# Antibody Fv design against an HTH merR-type domain-containing protein

The target was an HTH merR-type domain-containing protein from unclassified Candidatus Omnitrophota.

Target sequence: MDDNLVSIEQLAKMLGVSTATINYYTNLGLFKVTDRRGNARLYQKDIAKKLHEQIRQLRKQGYSLRVIQERLDKGYSI

Starting Fv, each chain numbered sequentially: VH: EVQLVESGAEVKKPGASVKVSCKASGYTFDRFPITWVRQAPGQGLEWMGWINALLDKTNYAQRLQGRVTMTTDTSTSTAYMELRSLRSDDTAVYYCARNKIIDPNSADNKRLPWGQGTLVTVSS VL: DIQMTQSPSSLSASVGDRVTITCRASQSISNELNWYQQKPGKAPKLLISAASRLMSGVPSRFSGSGSGTDFTLTISSLQPDDFATYYCQQTYSNKYTFGQGTKLEIK

The predicted pose of the binder on its target:
Amino acid sequence: MDDNLVSIEQLAKMLGVSTATINYYTNLGLFKVTDRRGNARLYQKDIAKKLHEQIRQLRKQGYSLRVIQERLDKGYSI
Amino acid sequence: EVQLVESGAEVKKPGASVKVSCKASGYTFDRFPITWVRQAPGQGLEWMGWINALLDKTNYAQRLQGRVTMTTDTSTSTAYMELRSLRSDDTAVYYCARNKIIDPNSADNKRLPWGQGTLVTVSS
Amino acid sequence: DIQMTQSPSSLSASVGDRVTITCRASQSISNELNWYQQKPGKAPKLLISAASRLMSGVPSRFSGSGSGTDFTLTISSLQPDDFATYYCQQTYSNKYTFGQGTKLEIK
């Protein structure tokens, strides 16, 4: 539970991306802030890793983030 | 083998609530949204809503807004549908079904199983 | 909501017949249409997704076509196992809707 919650900086390091990328995915609704500790946003690392892997694979297949977001809003899964 | 197994039949009085469970096996549960569909006796299929556990998103049919809540328990691979303020016209078989993923060519989209159905009877 | 209208509501046919069932959407849904088969007392079975994509284990005598608003399910040579009720469903919007169903009976 608590060992699965990571800060945006920790998550960015784990995924090999910038915190700006994490922010962008969060703003699109592709990542979910699970909890907050003061001003710090906390993510569940297992969920975020799974989402990132699926997003990366779809991007590799030619799907834009906008298309991925639209499909999720229609009840598809990543 | 991918399976969805629903909870047993229920008999309820008007005004009560019912919570139907749908236990999934044979796949990564939180990868796929669960859709709930009901069918009143002798009637067609009525979509109730879907839940995406991974993104914590739900979407419900307009006529059920305010009466339905869909949840999941990822630790038990179980989806739940709760319908409140039951009426006699809520008598139906309630099905859960696994939705597809974005990749249309995935093998995961070639088998989209349904639960066996849960009869909920609402009578005074 | 996107309304889905099936026709006919019921159909009598003989083994070996070619059967066509249609589904019309109240607005364009691209190819985001499913076809289901349901037998009495059983859960629906997904036959076709994305208007024309045959699901695993579904006989090749079933086919789907169409895009936009008009869609067709065809059974090329009807078999005894095919007598059931058929439903179309759109998944284009975030609120799915089913057609009213088409009951296919033995003649």

Nothing was tested at the bench; all structures and effects on binding are model predictions.

## Heavy L54R and I102Y

With heavy L54R and I102Y, the candidate was predicted to bind far worse than the starting design, which remained the working design. Heavy Leu54 in CDR-H2 had rested against target Ile47 and Leu51, while heavy Ile102 in CDR-H3 had nestled among target Leu58, Tyr63, Ile68, Leu72 and their neighbors. The candidate could not be placed reliably on the target. Polar groups may have suited these greasy surfaces poorly, but neither substitution was tested alone.

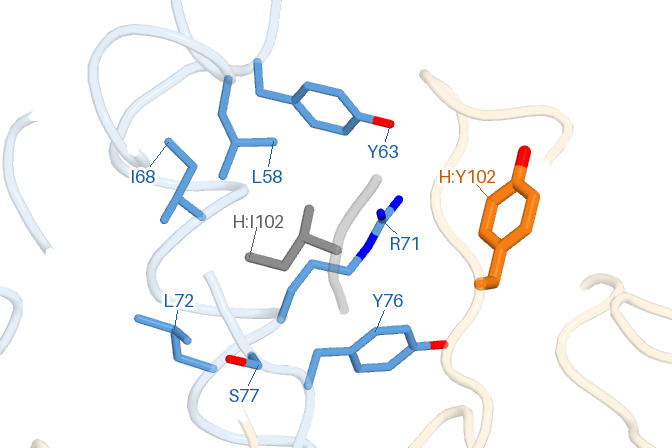
Heavy I102Y laid onto the starting pose near target Leu58, Tyr63, Ile68 and Leu72, with the old side chain gray, the new one orange and target residues blue. Throughout, dashed lines are the polar contacts of just the one model drawn; the text counts only contacts that most of the models share.

## Heavy D108K

Heavy D108K left the predicted interaction essentially undisturbed and was not kept. Neither aspartate nor lysine at this CDR-H3 position made lasting contact with the target, which probably explains why reversing the charge mattered so little.

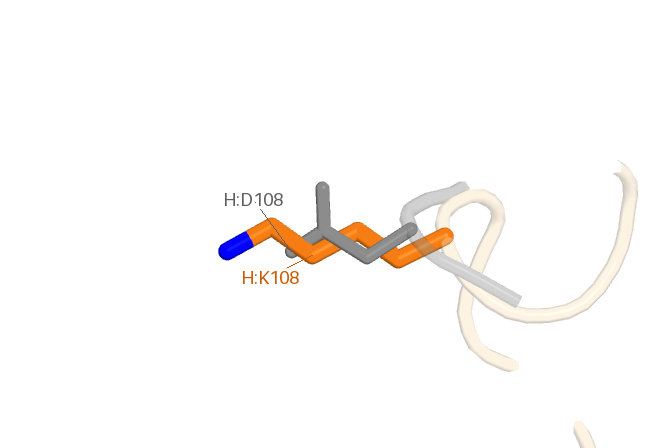
Heavy D108K, with no target residue close enough to draw.

## Heavy N99Y and light S93F

The modelled grip loosened drastically with heavy N99Y and light S93F, and both were dropped. Heavy Asn99 had hydrogen-bonded to the backbone of target Gly75, and light Ser93 had grazed target Lys74. No dependable binding arrangement emerged. Either new ring could have crowded this stretch of the target.

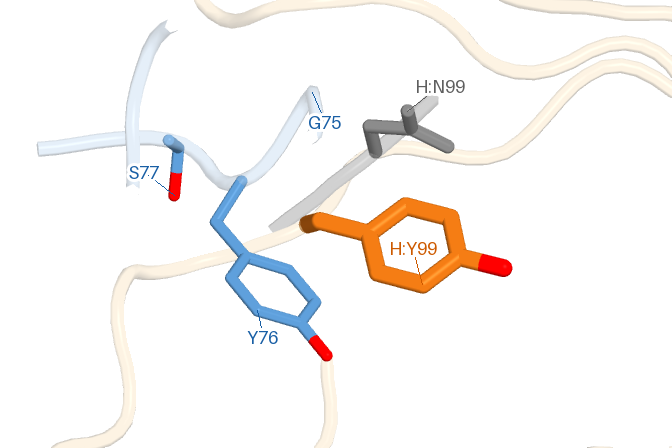
Heavy N99Y beside target Gly75, Tyr76 and Ser77.

## Heavy I101S

When it came to heavy I101S, predicted binding got better, and the candidate became the working design. Isoleucine had leaned on target Ser77, whereas serine only brushed Tyr76 and Ser77. Heavy Phe32 now met target Ser77, and heavy Arg31 traded its hydrogen bond with that residue for one to the backbone of Ile78. The smaller side chain may have let CDR-H1 settle against the target's C-terminal tail.

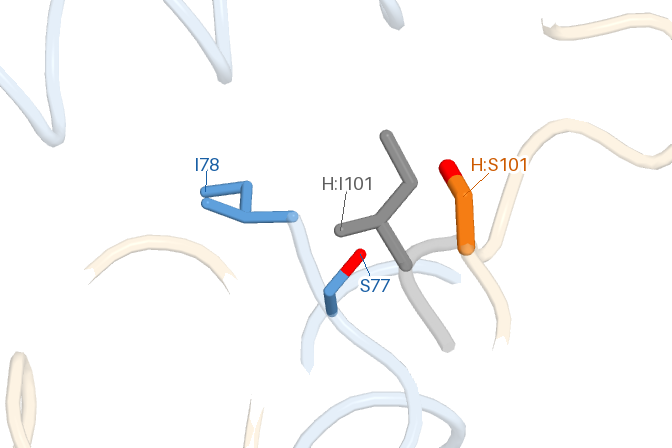
Heavy I101S beside target Ser77 and Ile78.

## Heavy I102F and light T91I

Heavy I102F and light T91I, placed in the working design, left computed binding about where it was and were not retained. Heavy Phe102 still lay against target Leu58, Tyr63, Ile68 and Arg71 but no longer against Leu72 or Tyr76, and heavy Asp103 lost its hydrogen bond to target Gln61. Light residue 91 remained at the margin of target Lys74 and Tyr76. The hydrophobic pocket apparently had room for a ring, at least in this pairing.

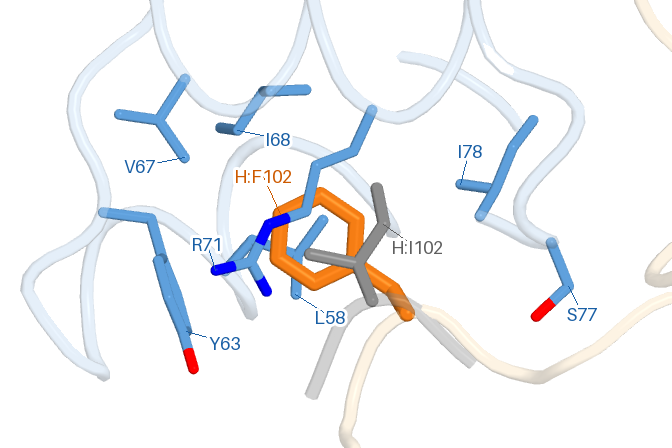
Heavy I102F among target residues including Leu58, Tyr63, Ile68 and Arg71.

## Heavy W50R and S101L

Against a candidate carrying heavy W50R and S101L, the working design remained the better predicted binder. Heavy Trp50 had covered target Asp73, Lys74 and Gly75; arginine reached only Gly75. Heavy Leu101 pressed against target Ser77, while heavy Phe32 lost that contact and heavy Pro33 lost target Tyr76. Removing the broad ring and restoring bulk at 101 were both plausible costs.

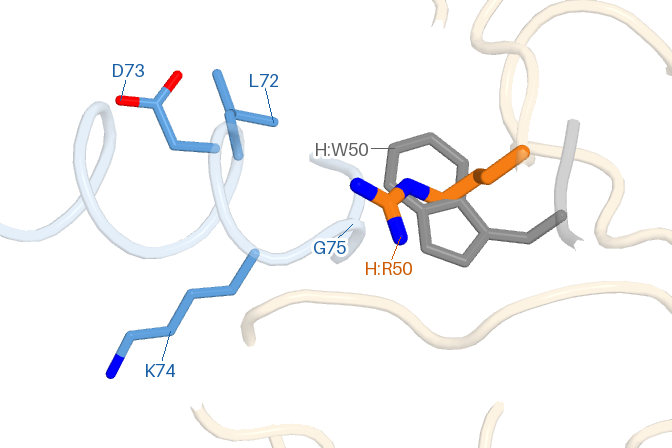
Heavy W50R beside target Leu72, Asp73, Lys74 and Gly75.

## Heavy S101E and P104T

Heavy S101E with P104T undermined the predicted interaction, so the working design stood. Heavy Glu101 made fuller contact with target Ser77 than serine had, and heavy Thr104 gave up proline's faint contact with target Tyr63. The result fitted a preference for a small residue at 101, although losing proline could also have loosened CDR-H3.

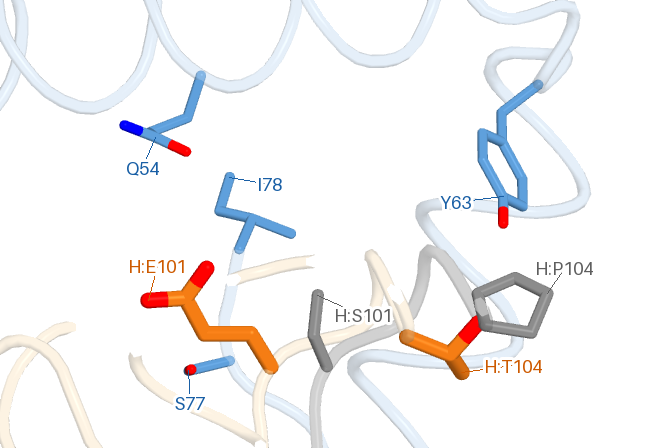
Heavy S101E and P104T with target Gln54, Tyr63, Ser77 and Ile78.

## Light Y96R

The light Y96R candidate had a tighter predicted grip and became the working design. Arginine at this CDR-L3 position kept tyrosine's hydrogen bond to the backbone of target Lys74 but no longer lay against that residue. Heavy Asn99 gained contact with target Gly75 as heavy Pro33 lost it, and light Glu32 lost its hydrogen bond to target Tyr76. Arginine is a good donor for backbone carbonyls, but the contacts did not clearly explain the gain.

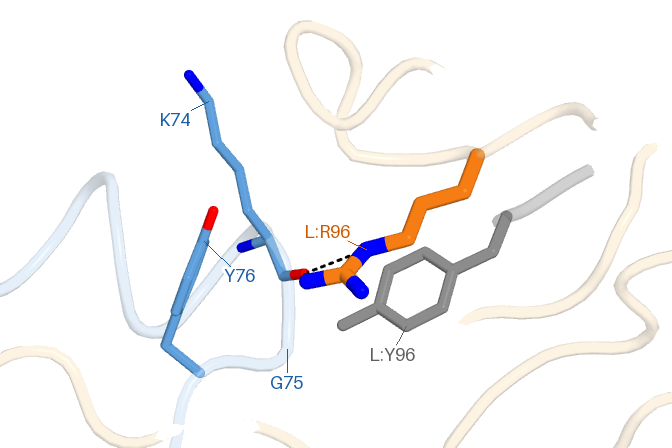
Light Y96R beside target Lys74, Gly75 and Tyr76.

## Heavy R31T and W50M

For heavy R31T with W50M, predicted binding got worse, and neither was kept. Heavy Arg31 had only skimmed the target here, and threonine found target Leu51. Heavy Met50 held target Lys74 and Gly75 but lost Asp73, which gained a hydrogen bond from light Asn94. A flexible chain may again have been a poor replacement for tryptophan's flat face, though the substitution at 31 could have contributed.

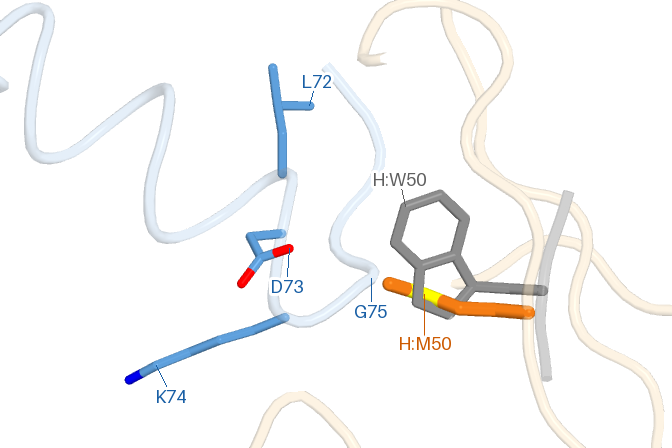
Heavy W50M beside target Leu72, Asp73, Lys74 and Gly75.

## Heavy D56G

Introduced into the working design, heavy D56G left predicted binding roughly unchanged and was set aside. Aspartate had formed a salt bridge with target Lys32, which glycine scarcely reached. That charge pair evidently added little, perhaps because water competed for it.

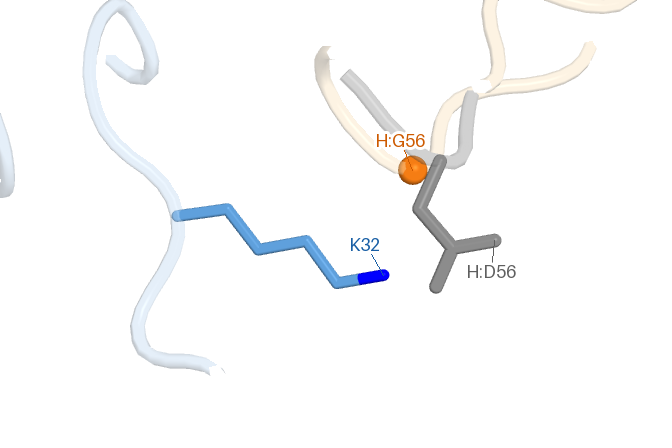
Heavy D56G beside target Lys32.

## Light E32D

With light E32D, the candidate about matched the working design as a predicted binder and did not replace it. Glutamate in CDR-L1 had formed salt bridges with target Arg71 and Lys74; the shorter aspartate kept only Lys74. Heavy Arg31 meanwhile gained a hydrogen bond to target Gln54. Either acid seemed adequate beside this basic patch.

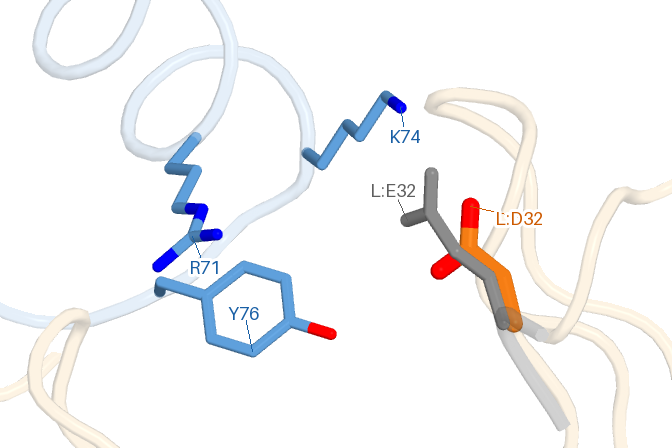
Light E32D with target Arg71, Lys74 and Tyr76.

## Heavy P33S and light N94T

Heavy P33S and light N94T together reinforced the modelled interaction, and both entered the working design. Heavy Pro33 had rested against target Tyr76 and Ser77. Serine hydrogen-bonded to the backbone of Gly75 and Tyr76 and, through its own backbone, to Ser77. Heavy Arg31 also closed in on target Gln54 and Ile78, while light Thr94 kept asparagine's contact with target Asp73. Serine's hydroxyl and backbone NH, both absent in proline, offered a likely explanation, but the substitutions were not separated.

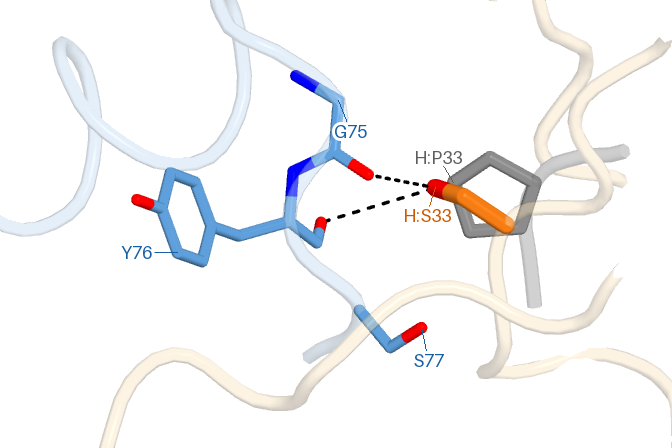
Heavy P33S beside target Gly75, Tyr76 and Ser77.

## Heavy L54V

The predicted grip loosened with heavy L54V, which was discarded. Leucine had spanned target Ile47, Lys50 and Leu51, whereas valine met only Leu51. Valine is also hydrophobic but was probably too short to cover this helix face.

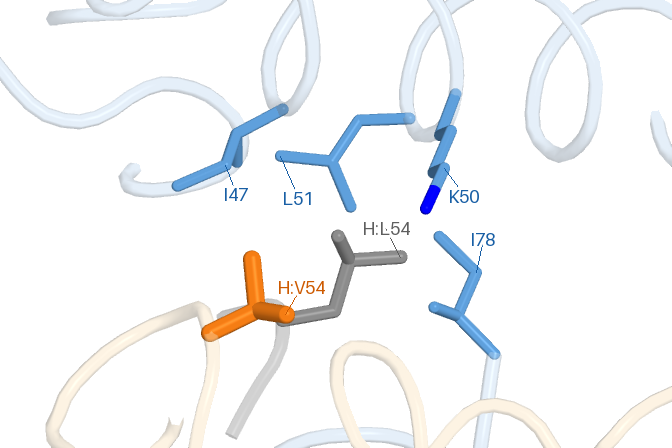
Heavy L54V with target Ile47, Lys50, Leu51 and Ile78.

## Heavy D30E

As for heavy D30E, computed binding stayed about where it was, and the working design kept aspartate. Both acids formed a salt bridge with target Lys50, suggesting that the lysine could accommodate either length.

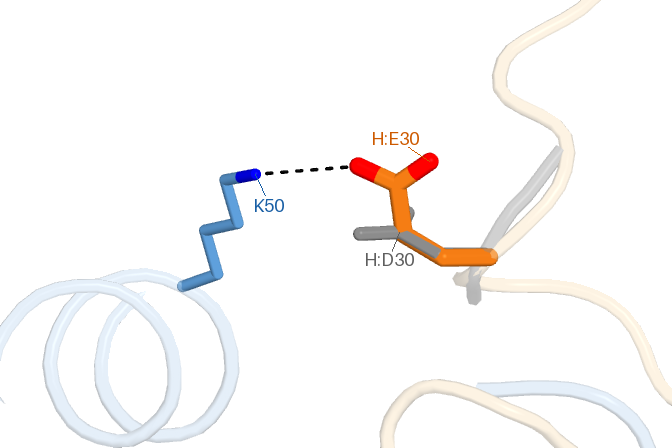
Heavy D30E beside target Lys50.

## Heavy R31I

Heavy R31I shifted predicted binding unfavorably and was not carried forward. Arginine had lain along target Gln54 and Ile78, hydrogen-bonding to Gln54 and to the Ile78 backbone. Isoleucine preserved only the backbone-to-backbone bond with Ile78. The position appeared to reward a long side chain with hydrogen-bond donors at its tip.

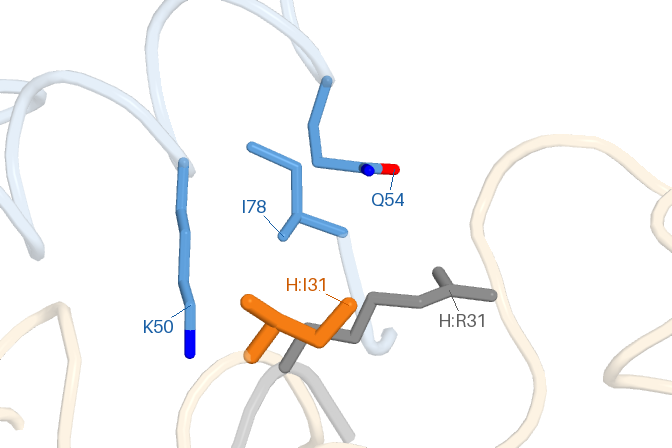
Heavy R31I with target Lys50, Gln54 and Ile78.

## Heavy S33A and L54V

The working design was predicted to outperform the candidate with heavy S33A and L54V, and it stayed in place. Heavy Ala33 kept the backbone bond to target Ser77 but, lacking a hydroxyl, lost the bonds to Gly75 and Tyr76. Heavy Val54 reached target Ile47 and Leu51 but not Lys50. Because L54V had been unfavorable alone, the cost of S33A remained uncertain.

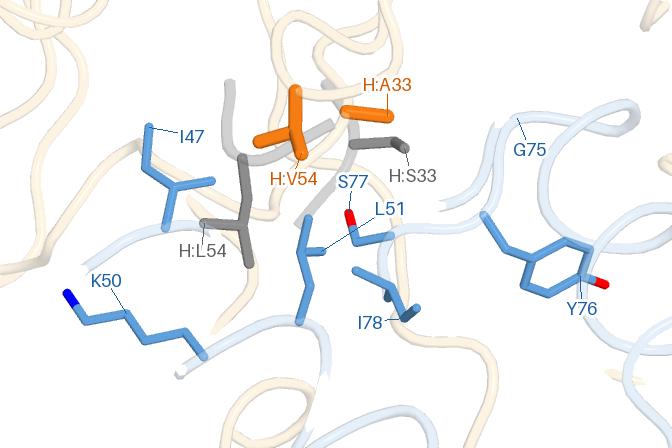
Heavy S33A and L54V with target residues including Ile47, Leu51, Gly75 and Tyr76.

## Final design

The best design carried heavy P33S and I101S with light N94T and Y96R. It was predicted to bind far better than the starting design, with a confidently modelled interface.

Final sequence: VH: EVQLVESGAEVKKPGASVKVSCKASGYTFDRFSITWVRQAPGQGLEWMGWINALLDKTNYAQRLQGRVTMTTDTSTSTAYMELRSLRSDDTAVYYCARNKSIDPNSADNKRLPWGQGTLVTVSS VL: DIQMTQSPSSLSASVGDRVTITCRASQSISNELNWYQQKPGKAPKLLISAASRLMSGVPSRFSGSGSGTDFTLTISSLQPDDFATYYCQQTYSTKRTFGQGTKLEIK

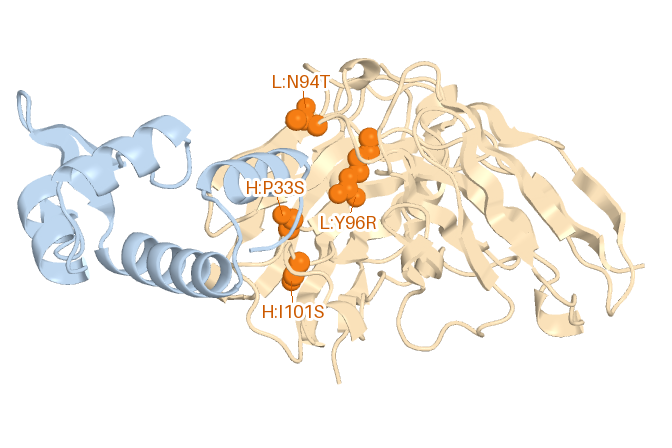
The final complex, with the target pale blue, the binder pale orange and side chains differing from the start as orange spheres.

## What the predictions favored

The modelled interface centered on the target's tail, Lys74 to Ile78, and favored hydrogen-bond partners for its backbone: heavy Arg31, Ser33 and Asn99, and light Arg96. Heavy Lys100 and Ile102 added backbone pairing with target Ser77, and a small serine was preferred between them at heavy 101.

Nonpolar contacts complemented these bonds. The predictions favored isoleucine, or possibly phenylalanine, at heavy 102 for the target pocket around Leu58, Tyr63 and Ile68, leucine at heavy 54 for target Ile47 and Leu51, and tryptophan at heavy 50 over target Asp73 to Gly75. Either acid served at heavy 30 and light 32, while heavy 56 and 108 tolerated the substitutions tried.

The clearest things to avoid were shortening heavy Leu54 and making heavy Arg31 hydrophobic. Larger residues at heavy 101 and replacements for heavy Trp50 also fared poorly, though those substitutions came in pairs. The steepest predicted losses followed arginine at heavy 54 with tyrosine at heavy 102, and aromatic rings at heavy 99 and light 93 together.